Side-chain substitutions in a nanobody against ribonuclease VapC

Our target is VapC, a bacterial ribonuclease. The site we are looking at combines helical surfaces with neighbouring loops and short stretches of strand, and it presents hydrophobic side chains next to acidic ones.

Here is the target sequence: MTAHPTQTGLLDTSTLIQLTRLDAATLPSHPSICTITLAELSVGPLVAGDEPTRAARQAHLQQAEADFDPIPFDAAAARAFGHMAASLRGSGRKPAARAYDALIAAVALAHDLPLYTANPKDFTGIDRLQVRPVLPADSQR

And here is the starting nanobody: QLQLVESGGGLVQAGGSMRLSCAASRNFAFWLVGWHRQAPGKQRELVAKIWVDKPEYADSVKGRFTISRDNTKNTVYLQMNSLKVEDTAVYYCAARKSGSPETYWGQGTQVTVSS

Backbone model:
């Protein structure tokens, strides 16, 4: 039997926003996003301080909605969040500093998906979470 | 709603090359896009797929076929080199959103490899 490893993974919001500027070798073959990323993107246009910023942020949200069917944050993700948070407290570690990061990690845990992120340090200390860093497309000088 | 139009098929001699194009009715740069083929009497099979710029290939075509895309034209290509008679099939472009079960198919383009 010949194995063809499928690189399935959950993108965090930072990866999605930069997607066209990233090195394809560091990306998954079968991507997903979750509804927490849509929530995060939805805030941007509503709090923008000027019209060019609002328009750019609206474009990111529209692209995400057009090109992905997101994994919902459901009861399984909520239970995974609870286990993650309890584990971090037991080891004396803090959860992810930003609320969105912690919720996205919970979705990744609930689905046994690697998490692809441009900011791997934001996810340190989370047991069982597989973190895959993504790199800029032109990382050679 | 996504419409896909394949082109570039035709007759080619064994050992030759051919490039197929799949043009989409809208931007689909972050969609999962693939080429499938169906020879007479056989099941449709995946040939190659691409997400963003990350390709994957069936073993039977690896090293001979290259999938690529041009985002400025909303087009995905299949470059087929060192063609064999066994590559004769109708080739279909397929695309879907990440996470969606719904696949959009083109009408297909015939590739015939003669000995």
């Amino acid at each position: 039997m010949t194995a063809h490893p499928t690189q399935t993974g959950l993108l965090d919001t930072s990866t999605l926003i930069q997607l066209t500027r990233l090195d394809a070798a560091t990306l998954p073959s079968h991507p997903s996003i979750c509804t927490i990323t849509l929530a995060e993107l939805s805030v941007g246009p509503l709090v923008a301080g000027d019209e060019p910023t609002r328009a750019a942020r609206q474009a990111h949200l529209q692209q995400a909605e057009a090109d992905f069917d997101p994994i919902p944050f459901d009861a399984a993700a909520a239970r995974a969040f609870g286990h993650m948070a309890a584990s971090l407290r037991g080891s004396g570690r803090k959860p992810a500093a930003r609320a969105y990061d912690a919720l996205i990690a919970a979705v990744a845990l609930a689905h046994d998906l690697p998490l692809y992120t441009a900011n791997p340090k934001d996810f340190t200390g989370i047991d069982r979470l597989q973190v895959r860093p993504v790199l800029p497309a032109d990382s050679q000088r | 709603q996504l419409q896909l139009v394949e082109s570039g098929g035709g007759l080619v001699q064994a050992g030759g090359s051919m490039r197929l194009s799949c043009a989409a009715s809208r931007n689909f740069a972050f969609w999962l896009v693939g080429w499938h083929r169906q020879a007479p009497g056989k099941q449709r099979e995946l040939v190659a797929k691409i997400w963003v710029d990350k390709p994957e290939y069936a073993d039977s075509v690896k090293g001979r076929f290259t999938i690529s895309r041009d985002n400025t034209k909303n087009t995905v290509y299949l470059q087929m080199n060192s063609l064999k008679v066994e590559d004769t099939a109708v080739y279909y472009c397929a695309a879907r959103k990440s996470g969606s079960p719904e696949t959009y198919w083109g009408q297909g383009t015939q590739v015939t490899v003669s000995s």

Every structure and binding effect you will meet is a model's prediction, and none is an experimental finding. Residues are numbered sequentially along each chain, without an antibody numbering scheme. In each trial we make a variant of the best design so far, which we call the working design, and compare the two.

Trial 1. We begin in CDR3 with Lys97Val. The lysine lies against target Ala66, Asp67 and Phe68 and forms a salt bridge with Asp69. Owing to this substitution, the complex is predicted to weaken greatly. The variant cannot be placed reliably on the target. Valine is short and uncharged, so it probably supplies neither the reach nor the charge that suits this acidic stretch.

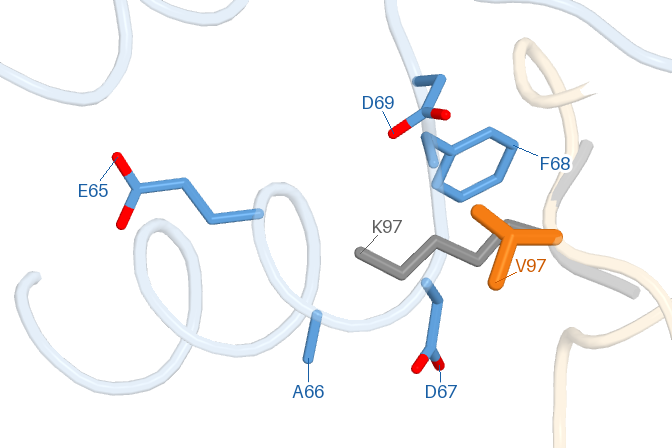
Lys97Val is laid onto the working design's pose near target Ala66, Asp67, Phe68 and Asp69, with the old side chain gray, the new one orange and the target's residues blue. Dashes in these pictures mark polar contacts in a single prediction; the text counts only contacts that most of the models share.

Trial 2. Gly99Asp gives a side chain to a CDR3 residue that only grazes target Asp69. With Gly99Asp, predicted binding weakens. The aspartate forms a hydrogen bond with target Ser32, but binder Ser98 loses its backbone hydrogen bonds to target Asp67 and Asp69. The new contact seems a poor trade for that backbone pairing.

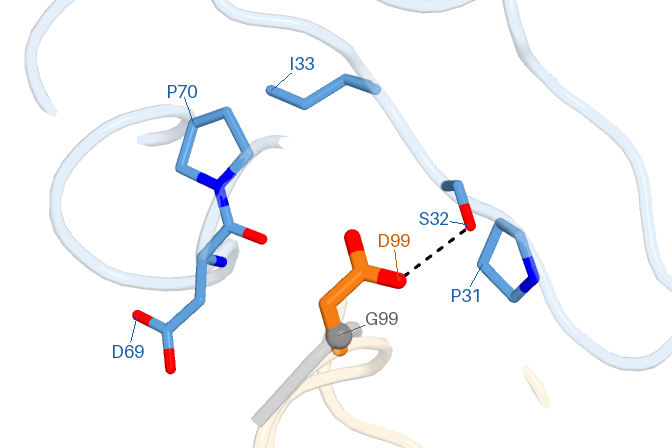
Gly99Asp is shown with target Pro31, Ser32 and Asp69.

Trial 3. In CDR1, Arg26Phe replaces an arginine that forms a salt bridge with target Asp67. The substitution leaves the binder's modelled hold looser than that of the working design. Phenylalanine finds no lasting contact, and although binder Glu56 and Asp59 gain contacts, binder Phe30 parts from target Phe68 and binder Leu32 from target Pro31. Losing the charge pair is the likely cost.

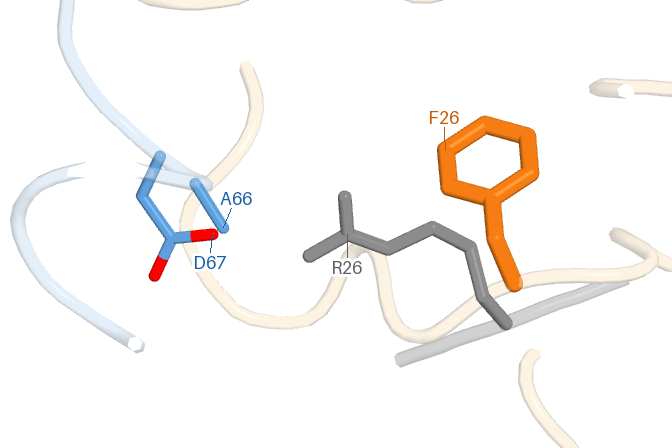
Arg26Phe is shown beside target Ala66 and Asp67.

Trial 4. Now we pair Phe30Tyr in CDR1 with Ser100Thr in CDR3. The phenylalanine nestles among target Leu19, Thr20, Gln63, Asp67 and Phe68, while the serine hydrogen-bonds to target Asp69. Set against the working design, this variant is a weaker predicted binder. Its placement is uncertain. An added hydroxyl might suit the partly hydrophobic patch poorly, or an added methyl might crowd Asp69, but we cannot separate the two.

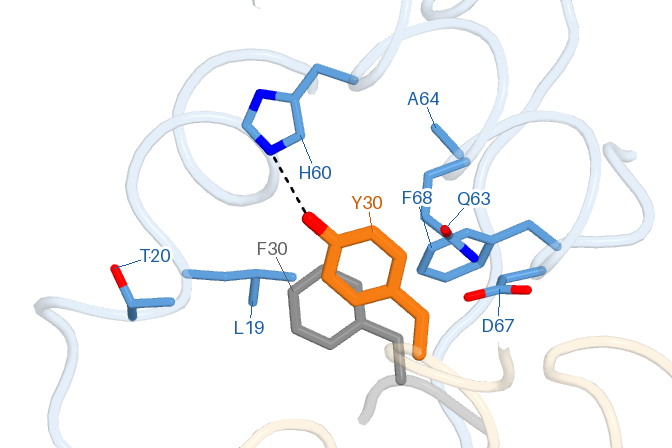
Phe30Tyr is shown among target Leu19, Thr20, Gln63, Asp67 and Phe68.

Trial 5. Glu56Gln alters a CDR2 residue that hydrogen-bonds to target Ser29. In our computational screen, it is predicted to weaken binding sharply. No dependable bound arrangement emerges. Since glutamine is nearly the same size as glutamate, we may infer that the charged carboxylate matters, perhaps as a stronger hydrogen-bond acceptor.

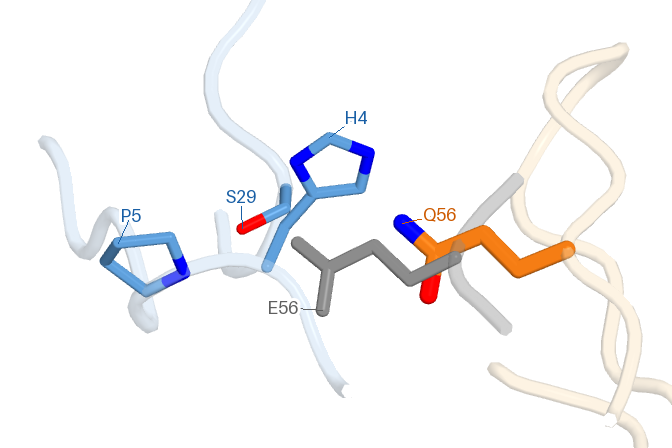
Glu56Gln is shown with target His4, Pro5 and Ser29.

Trial 6. Also in CDR2, Asp53Ser changes a residue that just brushes target Ala24. The substitution makes predicted binding weaker. The model does not settle on a position for the variant, and the faint original contact does not explain the loss.

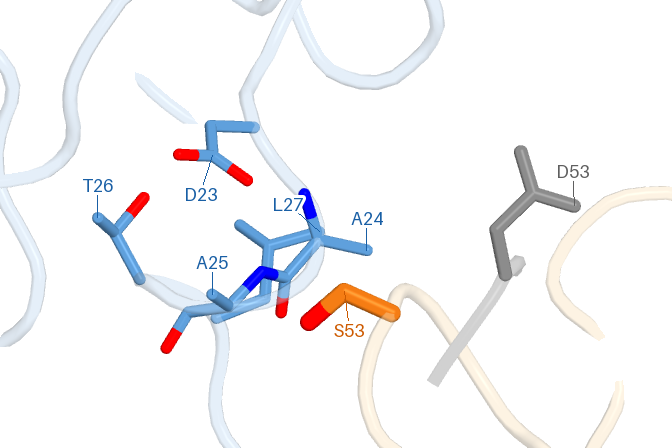
Asp53Ser is laid onto the working design's pose near target Asp23, Ala24 and Ala25.

Trial 7. Phe30Leu takes us back to the CDR1 ring that meets target Leu19, Thr20, Gln63, Asp67 and Phe68. Owing to this substitution, the modelled complex weakens. Leucine keeps Leu19, Gln63 and Asp67 but misses Thr20 and Phe68. Binder Trp51 also loses Phe68, and binder Ser98 its backbone bond to Asp67. The smaller side chain apparently fills this patch less well.

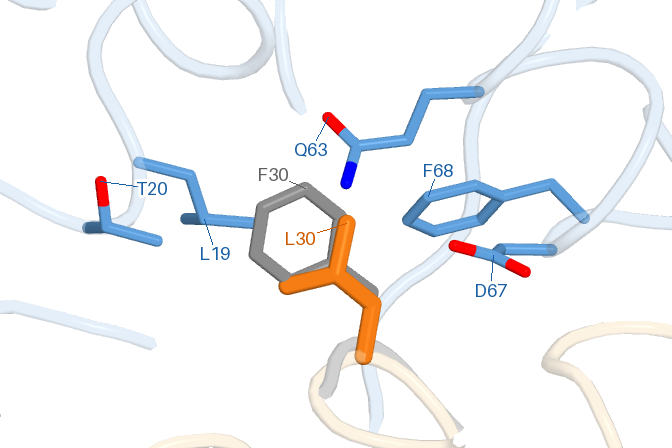
Phe30Leu is shown among target Leu19, Thr20, Gln63, Asp67 and Phe68.

Trial 8. Lys97Met replaces the CDR3 lysine that runs along target Ala66, Asp67 and Phe68 and pairs with Asp69. With methionine here, computed binding weakens greatly. We have no trustworthy structure to inspect. Methionine offers much of the length that valine lacks, so the two results together point toward the missing positive charge.

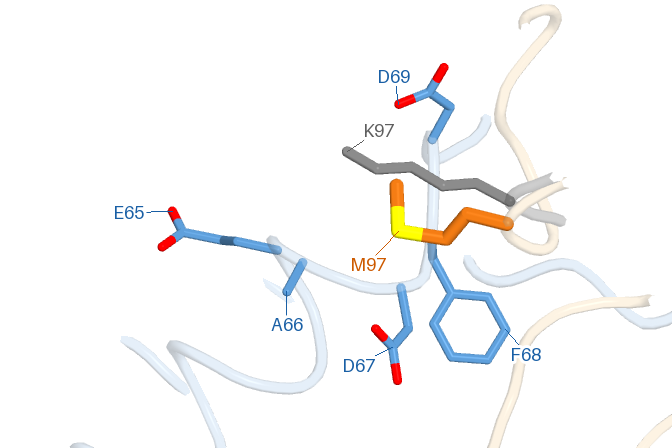
Lys97Met is laid onto the working design's pose beside target Ala66, Asp67, Phe68 and Asp69.

Trial 9. Arg26Lys and Gly99Gln come together, changing the CDR1 salt-bridge partner of target Asp67 and the CDR3 glycine that skims target Asp69. The pair leaves the predicted hold looser than the working design's. Lysine makes no steady contact despite its charge. Glutamine rests against target Ser32 and Asp69 and hydrogen-bonds to the Ile33 backbone, but binder Ser98 loses its backbone bond to Asp67, and binder Leu32 leaves target Pro31. Either substitution could be responsible.

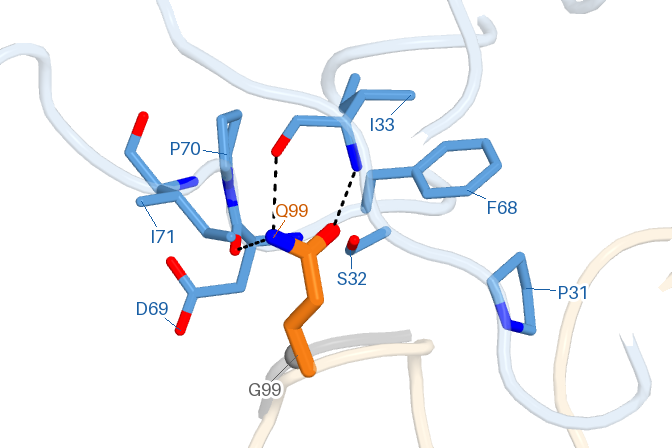
Gly99Gln is shown with target Ser32, Ile33 and Asp69.

Trial 10. Glu56His puts a ring in place of the CDR2 carboxylate that bonds to target Ser29. Set against the working design, the variant is predicted to be a far weaker binder. Its position on the target is unresolved. Histidine, like glutamine, can form hydrogen bonds but lacks negative charge, which suggests that polarity alone is not enough here.

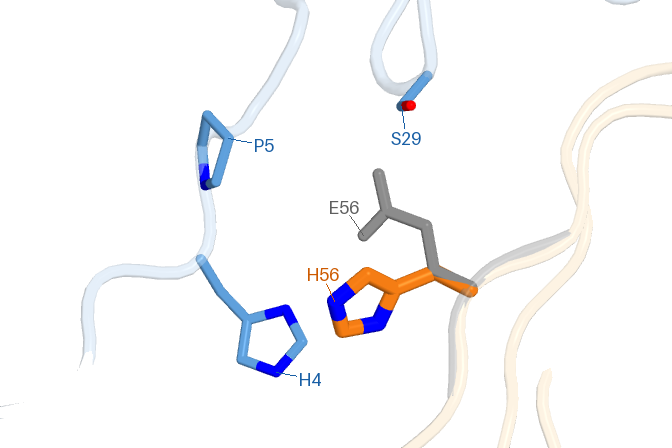
Glu56His is laid onto the working design's pose near target His4, Pro5 and Ser29.

Trial 11. Lys49Leu and Asp53Met both fall in CDR2. The lysine touches and hydrogen-bonds to target His30, and the aspartate lies at the edge of target Ala24. In our screen, the pair is predicted to leave binding about unchanged, so we keep the working design. Leucine only grazes His30, and methionine only grazes Ala24. The bond to His30 may be dispensable, although the substitutions could be offsetting each other.

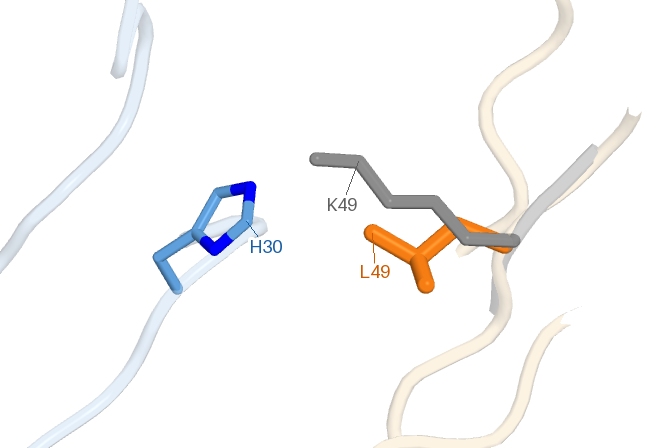
Lys49Leu is shown beside target His30.

Trial 12. Next we combine Trp51Val with Lys97Val. The CDR2 tryptophan covers target Leu11, Leu19, Leu27, Pro28, Pro31 and Phe68, and the CDR3 lysine pairs with target Asp69. Together they make expected binding much weaker, and no reliable placement appears. Lys97Val alone already carries a large penalty, so we learn little about valine at position 51.

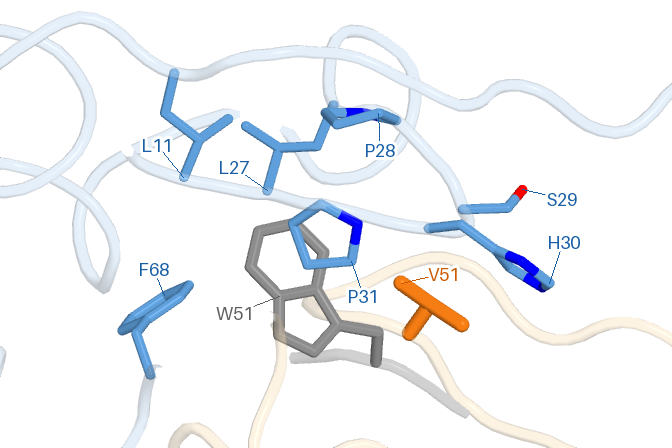
Trp51Val is laid onto the working design's pose among target Leu11, Leu27, Pro28, Pro31 and Phe68.

Trial 13. Trp31Gly removes a CDR1 side chain that touches and hydrogen-bonds to target Asp67, while Trp51Phe shrinks the CDR2 ring on the target's leucine and proline patch. Owing to these substitutions, the complex is predicted to strengthen, and this becomes our working design. Gly31 hardly reaches Asp67, and Phe51 sits on target Leu19, Pro31 and Phe68. Binder Arg26 now bonds to the target Ala66 backbone, the backbone of binder Ala29 bonds to Asp67, and binder Phe30 trades target Thr20 for Leu16. Binder Lys97 loses its salt bridge in this model, and binder Ser98 its bond to target Pro31. Less bulk may let CDR1 settle closer, but neither substitution can take the credit alone.

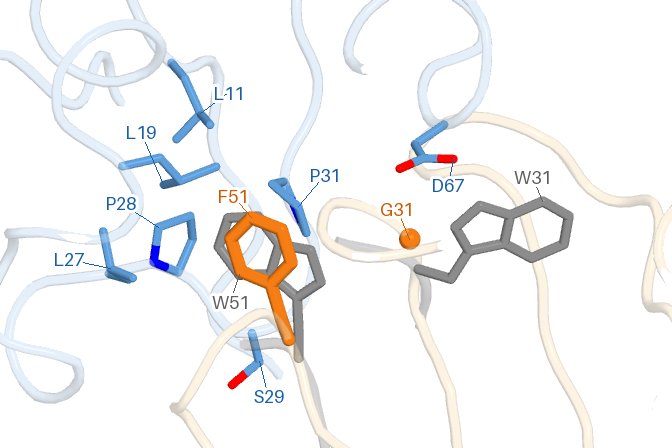
Trp51Phe and Trp31Gly are shown with target Leu19, Leu27, Pro31 and Asp67.

Trial 14. Gly31Asn puts a side chain back where the new glycine scarcely meets target Asp67. With asparagine, predicted binding weakens severely. The model offers no convincing arrangement. This version of CDR1 may need glycine's small size or backbone freedom, even though the starting design accommodates tryptophan there.

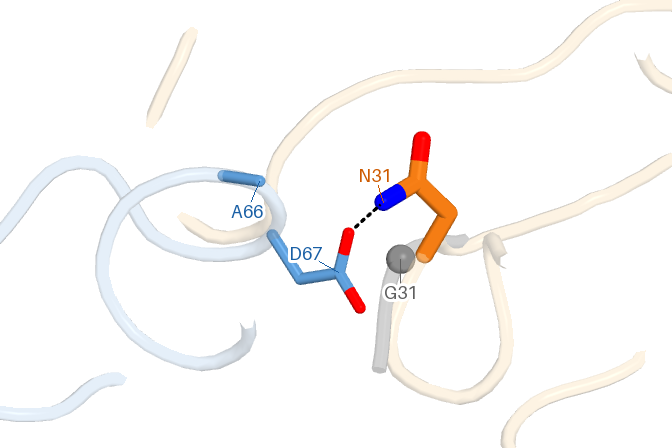
Gly31Asn is shown beside target Ala66 and Asp67.

Trial 15. Asp53His revisits the CDR2 aspartate and its glancing contact with target Ala24. The substitution leaves the binder's predicted hold tighter, and we carry it forward. Histidine lies against target Thr20 and Ala24 and hydrogen-bonds to the Leu22 backbone. Alongside it, binder Val52 reaches Thr20 and binder Lys54 bonds to the Ala24 backbone. Serine and methionine also remove the negative charge, so the gain more likely comes from a ring that can both fill space and hydrogen-bond.

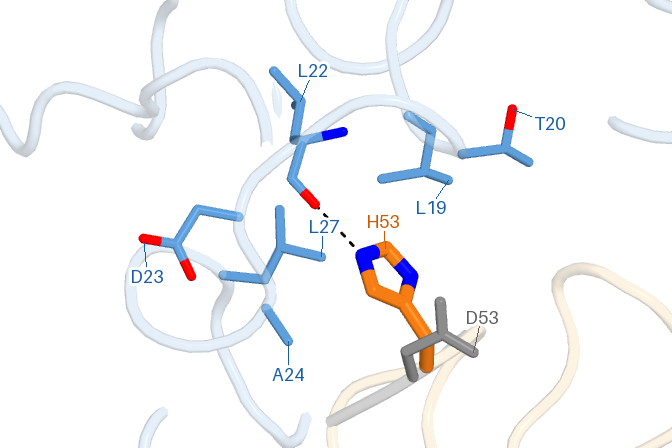
Asp53His is shown with target Thr20, Leu22 and Ala24.

Trial 16. In CDR3, Ser98Gly trims a residue that touches target Pro31 and Phe68 and pairs its backbone with those of Asp67 and Asp69. Set against the working design, the variant is a stronger predicted binder and takes its place. Glycine keeps the backbone pairing and gives up the other contacts. Binder Arg26 gains contact with target Ala66, while binder Phe30, Phe51 and Lys54 lose target Ala64, Phe68 and Gln7, respectively. The contacts alone do not explain the gain; perhaps glycine adopts the paired conformation with less strain.

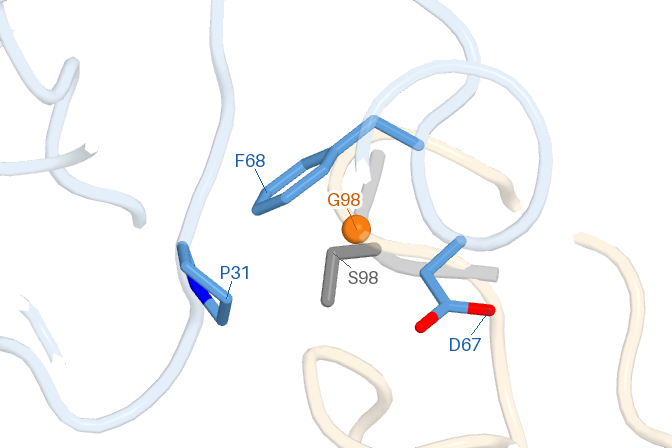
Ser98Gly is shown with target Pro31, Asp67 and Phe68.

Trial 17. Asn27Phe comes with Ser100Gly. The CDR1 asparagine bonds through its backbone to target Gln63, and the CDR3 serine touches and hydrogen-bonds to target Asp69. In our screen, the pair is predicted to weaken binding. Phenylalanine keeps the backbone bond and leans on Gln63, but glycine nearly loses touch with Asp69. Binder Phe30 and Leu32 gain contacts, while binder Arg26 no longer rests on target Ala66. The missing serine hydroxyl is a plausible cause, though this trial does not isolate it.

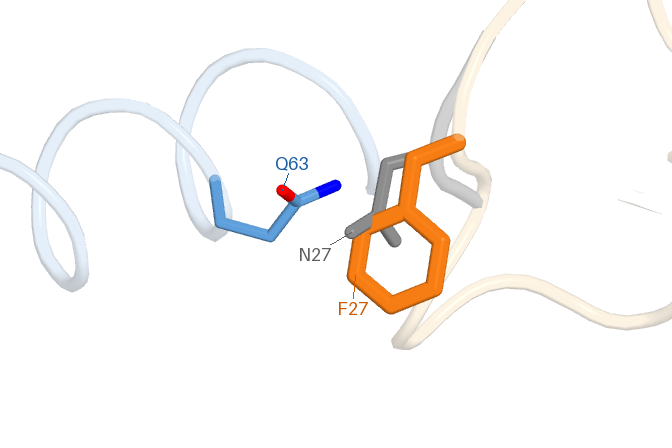
Asn27Phe is shown beside target Gln63.

Trial 18. Asn27Ser changes only that CDR1 asparagine, with its backbone bond to target Gln63. It makes computed binding essentially no different, and the working design stays. Serine also hydrogen-bonds to Gln63, and binder Phe30 picks up target Ala64. Either small polar residue seems to serve.

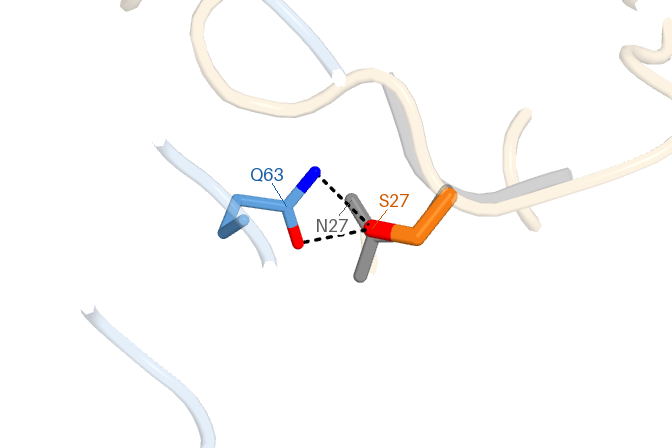
Asn27Ser is shown beside target Gln63.

The best design of the series is therefore the one from trial 16, carrying Trp31Gly, Trp51Phe, Asp53His and Ser98Gly. It is predicted to bind far better than the start, and its interface is modelled with confidence.

Here is its sequence: QLQLVESGGGLVQAGGSMRLSCAASRNFAFGLVGWHRQAPGKQRELVAKIFVHKPEYADSVKGRFTISRDNTKNTVYLQMNSLKVEDTAVYYCAARKGGSPETYWGQGTQVTVSS

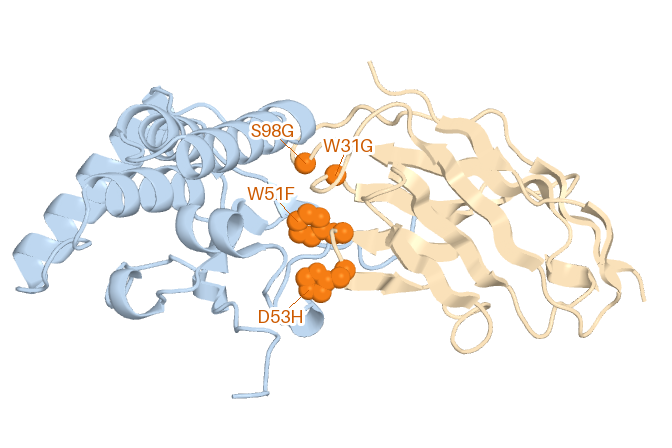
The whole final complex is shown with the target pale blue, the binder pale orange and the side chains that differ from the start as orange spheres.

So what does VapC want from a binder? At target Asp67 and Asp69, the predictions favor long, positive side chains: Arg26 and Lys97, each of which forms a salt bridge in the final model. Nearby, they favor glycine at binder positions 98 and 99, where backbone meets backbone, and probably a small hydroxyl at 100. They also favor glycine at 31 in combination with phenylalanine at 51.

On the hydrophobic surface around target Leu19, the predictions favor the aromatic rings of binder Phe30 and Phe51, with Val52 lying alongside. Along the adjoining target loop, they favor histidine at binder position 53 and a carboxylate at 56 facing target Ser29, while binder Lys54 bonds to the target's backbone. Binder position 27, and possibly 49, looks more forgiving.

What the predictions counsel against in the binder is removing the charge at 56 or 97, replacing Arg26, shrinking Phe30, or adding side chains at Gly31 or Gly99. And judge any new side-chain contact by what happens around it, because here it can come at the price of the backbone pairing between CDR3 and the target.